# Mutating a nanobody against a Streptomyces PP2C phosphatase

The starting design was a 113-residue nanobody modelled against a PP2C family protein-serine/threonine phosphatase from Streptomyces sp. NRRL WC-3549. Its three binding loops (CDRs) rested on a surface formed mostly by target loops.

Target sequence: RDVYKRQVPTGGGLQVGGDWYDVIPLPNGRIALIIGDVQGHDVRAAGLMGQLRIALRAYASEGHRPDAVLARASRFLSGLTHAYEPADGEDAVAAARFATCLYAEADPDSGTLDIARAGHPDPVVISVDGTAVIRQTAGGLPLGIETDTDYPTTRVVLGAGETIMLCTDGLIET

Starting design: QVQLVESGGGLVQPGRSLRLSCAASGYTLSNQFVAWYRQAPGKQRELVASIFRFDNTHYADSVKGRFTISRDNGKNTVYLQMNSLKPEDTAVYYCNVNPSGYWGQGTQVTVSS

Modelled complex:
Amino acid sequence: RDVYKRQVPTGGGLQVGGDWYDVIPLPNGRIALIIGDVQGHDVRAAGLMGQLRIALRAYASEGHRPDAVLARASRFLSGLTHAYEPADGEDAVAAARFATCLYAEADPDSGTLDIARAGHPDPVVISVDGTAVIRQTAGGLPLGIETDTDYPTTRVVLGAGETIMLCTDGLIET
Amino acid sequence: QVQLVESGGGLVQPGRSLRLSCAASGYTLSNQFVAWYRQAPGKQRELVASIFRFDNTHYADSVKGRFTISRDNGKNTVYLQMNSLKPEDTAVYYCNVNPSGYWGQGTQVTVSS
Repeated sequence: RDVYKRQVPTGGGLQVGGDWYDVIPLPNGRIALIIGDVQGHDVRAAGLMGQLRIALRAYASEGHRPDAVLARASRFLSGLTHAYEPADGEDAVAAARFATCLYAEADPDSGTLDIARAGHPDPVVISVDGTAVIRQTAGGLPLGIETDTDYPTTRVVLGAGETIMLCTDGLIET
Repeated sequence: QVQLVESGGGLVQPGRSLRLSCAASGYTLSNQFVAWYRQAPGKQRELVASIFRFDNTHYADSVKGRFTISRDNGKNTVYLQMNSLKPEDTAVYYCNVNPSGYWGQGTQVTVSS
């Protein structure tokens, strides 16, 4: 359960923490920042996490915007979970799987981040004086709940010396 | 065995309120994704409201500002407070955990003059 810190070149900062995260350079000098978690701690959850990470990287690399990346990822995960047949005696409730995800596209030149969120905690903005404020974002359902659902994008602009922190569920729970 | 029991439905006049309860046995609801769905006759089941860890909530546009989902982990129960009820809210309401294939009997809500 880690918190990762990264400062945006325009004087803003960025922290990323979680069970899984990816940093993907994009065309035009932008950066995709992805943090997420698949429900469960077994081999199946780990396999779904691997598949989801690959899918998210592919969607981001194709130039989809944050809302479209998460919508596609949710459809992808729904297809995987619908194809799963529970073993004999396995409770259907216990076999269900979904994921949380926050996908941010950062523009280091302007200090802006475009953020889509699927059931994941809101980011925290830390001012130059050390004040930390939860930056509420428009969010959507966790990935895999609904095949066709919206993941509205919220723009966050970091001022000089400000840091944005992306946290895991585990850090928030403590 | 996991059981989810919905209760609290009834017949009410437009503009009134109801509180639905979803009580679970055989499974702990804390930190799980729990959602209320509804199904009117001849229509598909639709998601109405959901609650997840850290009280992260989601609402269908048709109920935003009128419905509130909450949970009581001590009672292993999730609630749906439904205010300013409209005839369009008439449906059987179901609670579901972790988008599972298990559905209980539901509870009927009827809003009419």

Residues are numbered sequentially along each chain, not by an antibody scheme. In CDR1, F33 lay against a hydrophobic patch of target F98, L141, P142 and I145. In CDR2, F52 touched target F98 and T100, while R53 and F54 reached an acidic region around target D169. CDR3 met target V93, F98 and I145, and framework residue L47 leaned on target L141.

Every structure and outcome here was computed, and none was measured. Each trial was compared with the best design up to that point, called the working design.

## Trial 1: Y27W/R53L/S100L

Binder Y27 and S100 both touched target V93, and R53 formed salt bridges with target D37 and D169. When these mutations were introduced, predicted binding weakened. The nanobody shifted, with W27 on target V93 and A94, L53 on target D37 and T100, and L100 on target H82. Leucine cannot balance an acidic neighbour, which may have contributed.

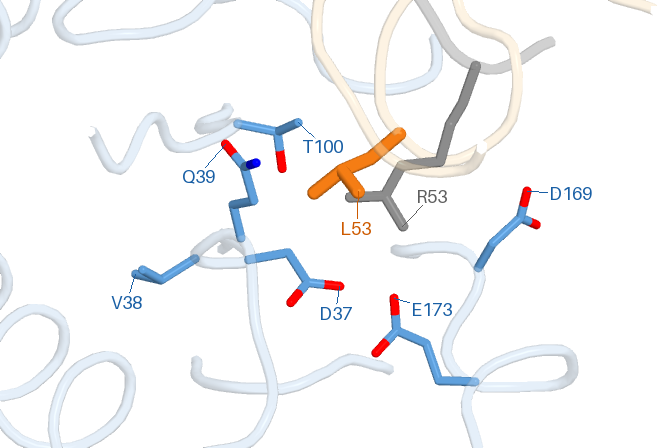
R53L is shown near target D37, T100 and D169, with the old side chain gray, the new one orange and target residues blue. The close-ups each come from a single predicted structure, whose polar contacts are dashed; the discussion ignores those that don't recur across predictions.

## Trial 2: F33Y/F52M

The binder's F33 and F52 rings shared target F98 as a partner. The variant was expected to bind far more weakly than the working design. It could not be placed reliably on the target, so any explanation is tentative: a hydroxyl may have suited the hydrophobic patch poorly, or methionine may have been a poor substitute for a flat ring.

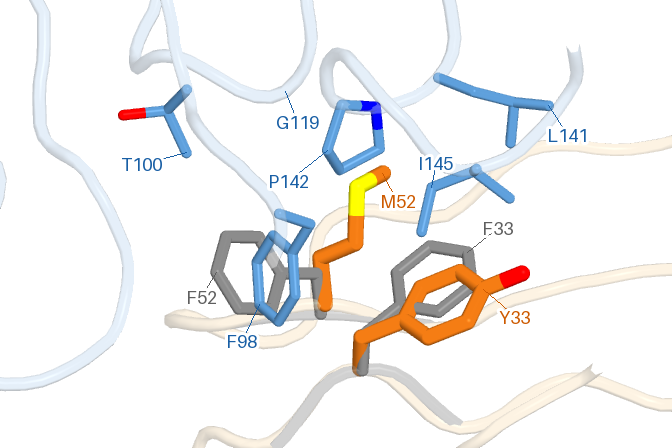
F33Y/F52M is laid onto the earlier pose, beside target F98, T100, P142 and I145.

## Trial 3: F54I/N98Q

Binder F54 lay against target P121, D169, I172 and E173, while N98 touched target F98. With these mutations, the complex was predicted to form far less readily. No dependable arrangement emerged. The shorter, branched isoleucine may have failed to cover the surface beneath the ring, although the longer glutamine could also have interfered.

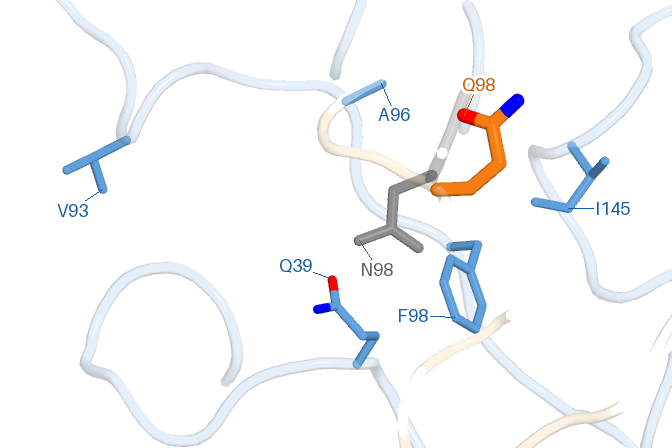
N98Q is shown with target A96, F98 and I145.

## Trial 4: F33D/R53S/P99R

Binder F33 covered the hydrophobic patch, R53 paired with target D37 and D169, and P99 touched target I145. Introducing the mutations left predicted binding essentially unchanged, and the starting design was kept. The pose, however, was different. D33 formed a salt bridge with target R117, and R99 formed one with target D169 while touching target P121. S53 hydrogen-bonded to target R117, D122 and the backbone of T137. New polar contacts apparently made up for those lost, which says little about whether the original pose could tolerate these residues.

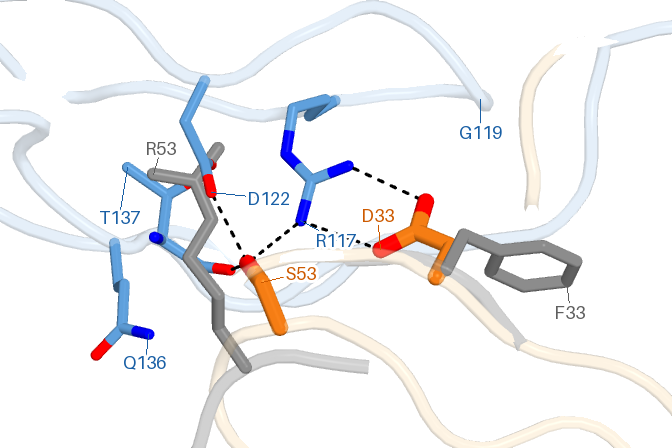
R53S and F33D appear near target R117, D122 and T137, with the old binder laid onto the new pose.

## Trial 5: N56V/H58Y/N98L

Binder N56 only grazed target R117 and G119, H58 rested on target L141, and N98 met target F98. The variant was expected to bind more tightly, and it became the working design. V56 settled against target G119, H120 and P121, Y58 covered target G140 as well as L141, and L98 stayed on target F98. Glycines leave their backbone accessible, and closer packing there may have helped offset the loss of contacts from Y27 and S100 to target V93 and from P99 to target I145.

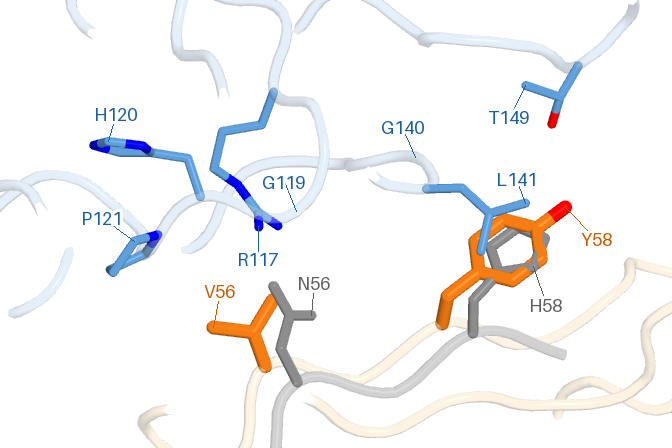
H58Y and N56V are shown with target G119, H120, P121, G140 and L141.

## Trial 6: N31K/F54L/G101L

Binder N31 had no steady partner, F54 lay on target D169 and I172, and G101 brushed target V93. After mutation, the complex was predicted to form less readily. K31 reached target E173 without forming a salt bridge, L54 kept the ring's partners, and L101 remained marginal. The contacts did not explain the decline, though leucine offers less surface than phenylalanine.

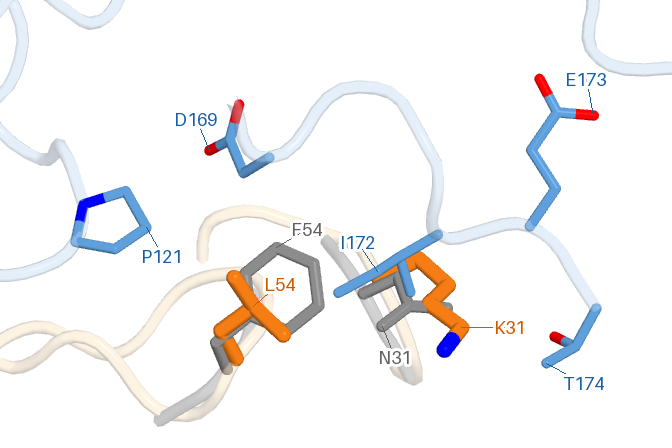
F54L and N31K are shown near target D169, I172 and E173.

## Trial 7: F33I/F54Q/V56S

Binder F33 touched target F98, P142 and I145, F54 met target D169 and I172, and V56 lay along target G119 to P121. When the mutations were introduced, predicted binding fell sharply. The variant's position was uncertain. Removing two aromatic rings and a valine probably stripped away too much nonpolar surface.

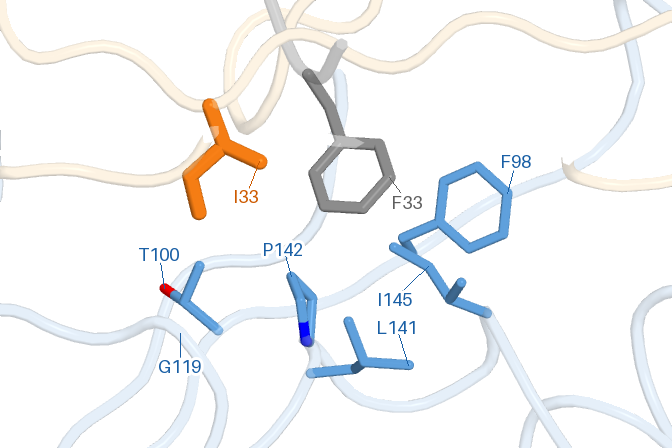
F33I is shown among target F98, L141, P142 and I145.

## Trial 8: S30I/F52Y

Binder S30 made no lasting contact, whereas F52 sat on target F98 and T100. Tighter binding was expected of this variant, and both mutations were carried forward. I30 still had no steady partner, and Y52 kept the same neighbours, so the contacts left the gain unexplained. Tyrosine preserves the ring and adds a hydroxyl that might suit a partly polar site, but an indirect effect of I30 could not be excluded.

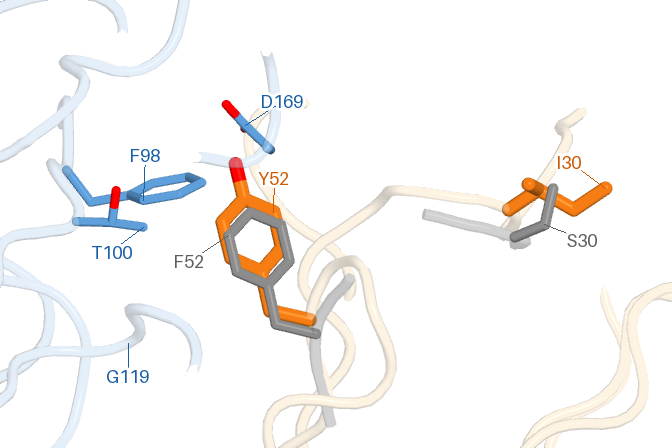
F52Y and S30I are shown with target F98, T100, G119 and D169.

## Trial 9: S50M/R53H/P99Y

In the working design, S50 skimmed target L141, R53 formed salt bridges with target D37, D169 and E173, and P99 touched target Q39. The mutated complex was predicted to form much less readily, and no trustworthy pose was found. Histidine, mostly uncharged at neutral pH, probably served the acidic cluster poorly. The other mutations added bulk, and removing proline may have loosened CDR3.

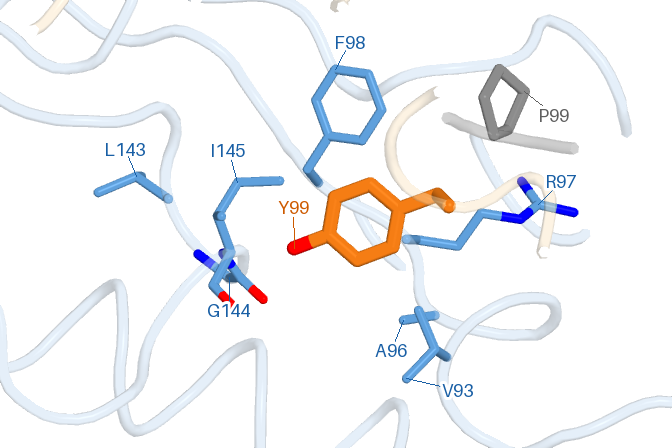
P99Y is laid onto the earlier pose, near target A96, F98 and I145.

## Trial 10: F54W/V56Y/Y58M

Along CDR2, F54 touched target P121, D169 and I172, V56 met target G119 to P121, and Y58 covered target G140 and L141. Together the mutations greatly weakened predicted binding. The modelled nanobody had no clear placement. Larger rings at positions 54 and 56 may have crowded each other around target P121.

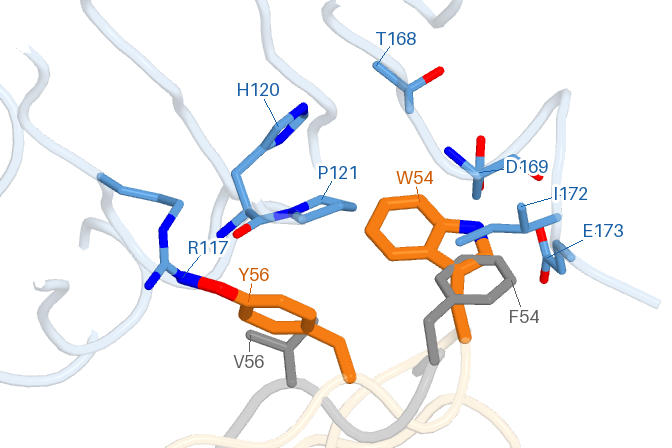
V56Y and F54W are shown near target H120, P121, D169 and I172.

## Trial 11: S50F/V56Y/P99E

Binder S50 lay at the edge of target L141, V56 against target G119 to P121, and P99 on target Q39. This variant was expected to bind far more weakly, and its geometry remained unresolved. It shared V56Y with the preceding trial, consistent with limited room at that position, although neither trial isolated the mutation.

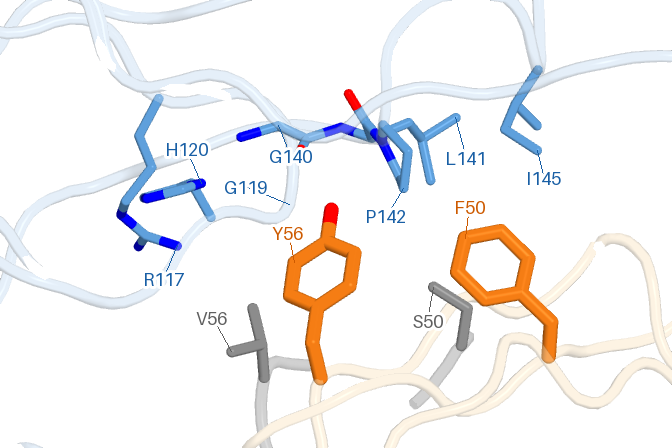
V56Y and S50F are shown with target G119, H120 and L141.

## Trial 12: R53K/S100F/G101N

Binder R53 paired with target D37, D169 and E173, while S100 and G101 had no steady contacts. With these mutations, the complex was predicted to form more readily, and the variant became the working design. K53 retained only the salt bridge to target D37, F100 reached target V93, and N101 remained free. The backbone of P99 also gained a hydrogen bond to that of target A96. A better-seated CDR3 plausibly compensated for the reduced charge pairing.

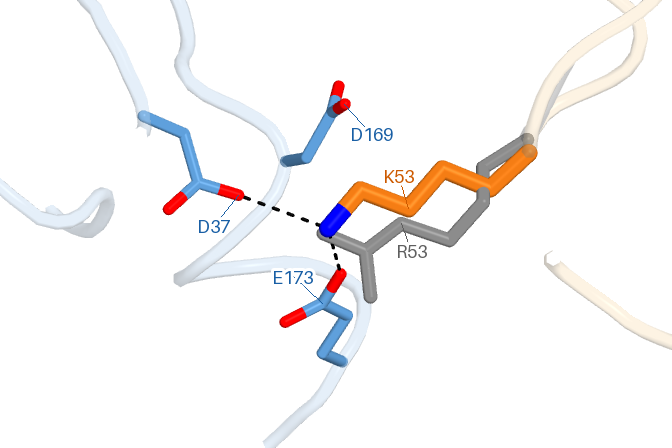
R53K is shown beside target D37, D169 and E173.

## Trial 13: Y58F/L98N

Binder Y58 covered target G140 and L141, and L98 lay on target F98. Introducing the pair weakened predicted binding. F58 kept the same partners, but N98 only brushed target F98 and I145. The backbone bond to target A96 disappeared, although K53 gained a salt bridge to target D169 and N101 touched target V93. Poorer packing at binder position 98 seemed the likelier cause, with the missing tyrosine hydroxyl another possibility.

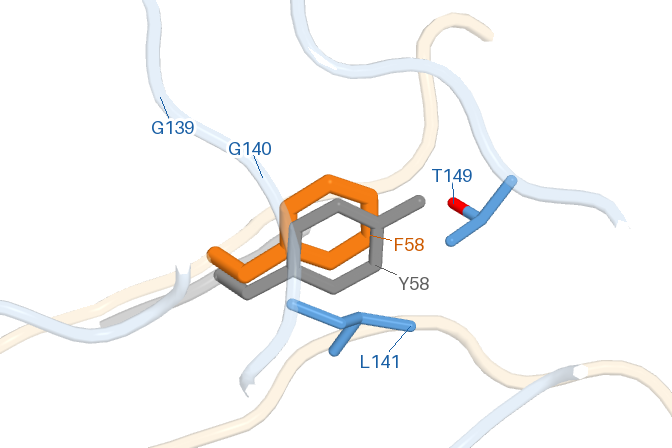
Y58F is shown with target G139, G140, L141 and T149.

## Trial 14: Y52Q/F100M

Binder Y52 rested on target F98 and T100, and binder F100 on target V93. The variant was expected to bind much more weakly. Q52 kept target T100 but lost target F98, while M100 still reached target V93. The backbone bond to target A96 was again absent. Losing aromatic packing against target F98 probably contributed, since glutamine offers little hydrophobic surface.

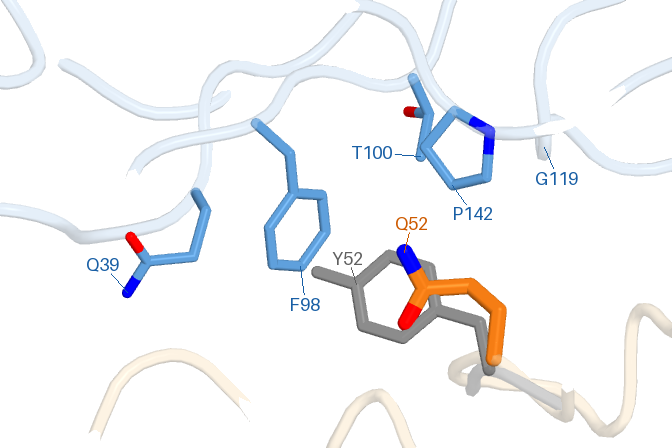
Y52Q is shown near target Q39, F98 and T100.

## Trial 15: F33Y/Y52A/L98Y

Binder F33, Y52 and L98 all converged on target F98. Once they were mutated, the complex was predicted to form far less readily. No convincing binding mode remained. Alanine probably left a gap beside the target ring, while the new tyrosines may have pushed hydroxyls into nonpolar surroundings.

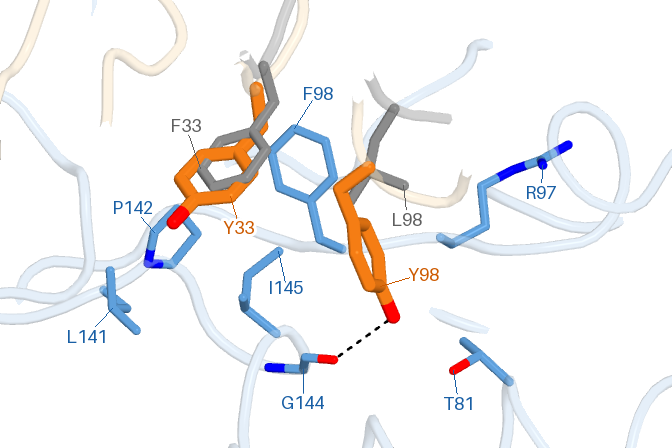
F33Y and L98Y are shown around target F98, P142 and I145.

## Trial 16: F33W/V56T/F100M

Binder F33 contacted target F98, P142 and I145, V56 spanned target G119 to P121, and F100 met target V93. These mutations severely weakened predicted binding. W33 lost target P142, T56 retained only target G119, and M100 moved to target A94. The backbone bond to target A96 was lost too. Although each substitution looked conservative, changes in shape and polarity apparently loosened the fit in several places.

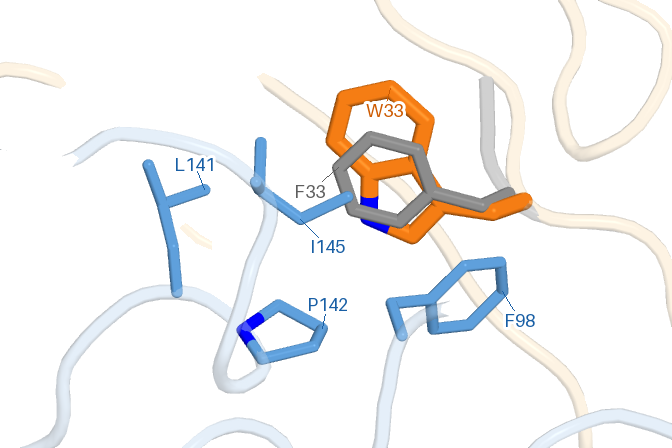
F33W is shown with target F98, L141, P142 and I145.

## Trial 17: Y52L/K53R/V56Q

Binder Y52 touched target F98 and T100, K53 paired with target D37, and V56 lay along target G119 to P121. Far weaker binding was expected of this variant, which could not be positioned with any certainty. Arginine had occupied position 53 in earlier working designs, so suspicion fell mainly on the lost ring at 52 and the longer, polar residue at 56.

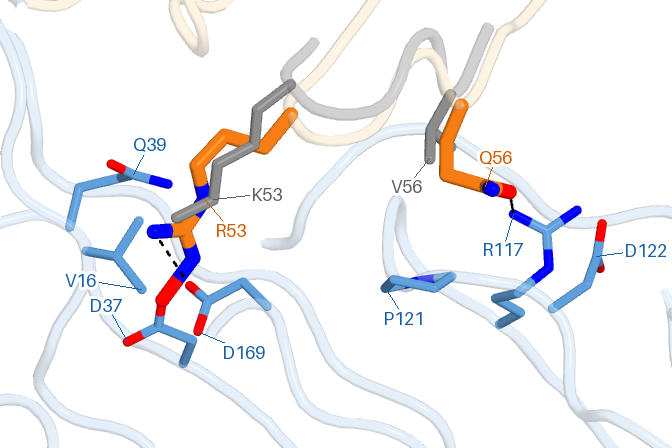
V56Q and K53R are shown near target D37, R117, P121 and D169.

## Trial 18: F54Y/Y58S

Binder F54 sat on target D169 and I172, and Y58 on target G140 and L141. With both mutated, the complex was predicted to form less readily. Y54 touched target P121 and hydrogen-bonded to the backbone of target D169, but left target I172. S58 kept only target L141. The new hydrogen bond apparently did not repay the lost packing.

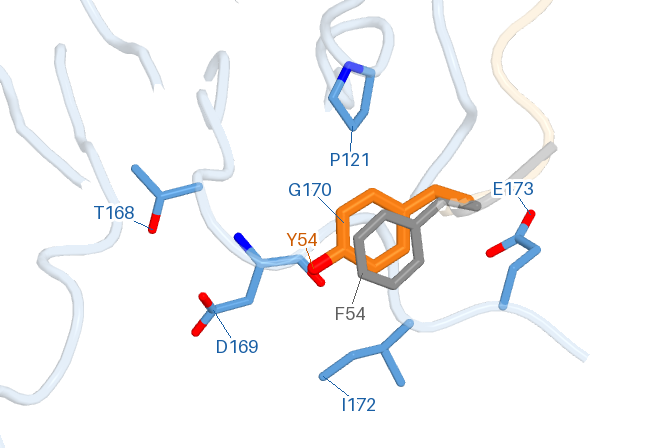
F54Y is shown beside target P121, D169 and I172.

## The final design and what the target favors

The best design came from trial 12 and carried S30I/F52Y/R53K/N56V/H58Y/N98L/S100F/G101N. It was predicted to bind far better than the starting design, with a confidently modelled interface.

Final design: QVQLVESGGGLVQPGRSLRLSCAASGYTLINQFVAWYRQAPGKQRELVASIYKFDVTYYADSVKGRFTISRDNGKNTVYLQMNSLKPEDTAVYYCNVLPFNYWGQGTQVTVSS

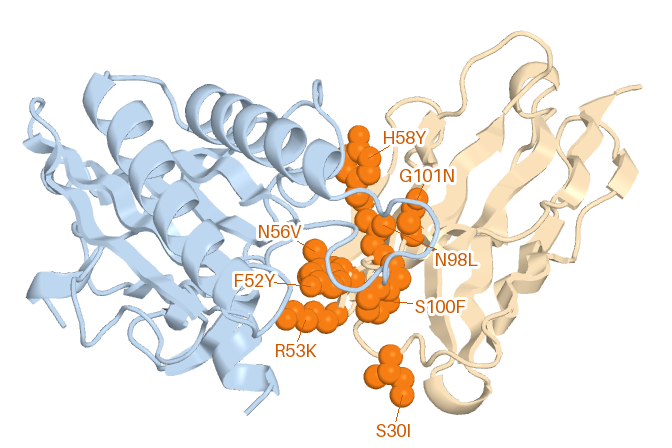
The final complex is shown with the target pale blue, the binder pale orange and side chains that differ from the start as orange spheres.

The predictions favored a hydrophobic enclosure for target F98, built from phenylalanine at binder position 33, an aromatic ring at 52 and leucine at 98. Around it, they favored F54 against target D169 and I172, a compact valine at 56 along target G119 to P121, and L47 and Y58 on target L141. A positive residue at 53 suited target D37. In CDR3, the preferred arrangement placed F100 on target V93 and let the P99 backbone bond to target A96.

In this pose, the predictions disfavored variants that altered F33 or F54, removed the ring at 52, put bulky or polar residues at 56, or gave up the charge at 53. Because mutations always came in groups, these preferences remain inferences, and I30 and N101 may simply have been passengers. Overall, close nonpolar packing was favored, and an added salt bridge or hydrogen bond gave no net gain when that packing was sacrificed.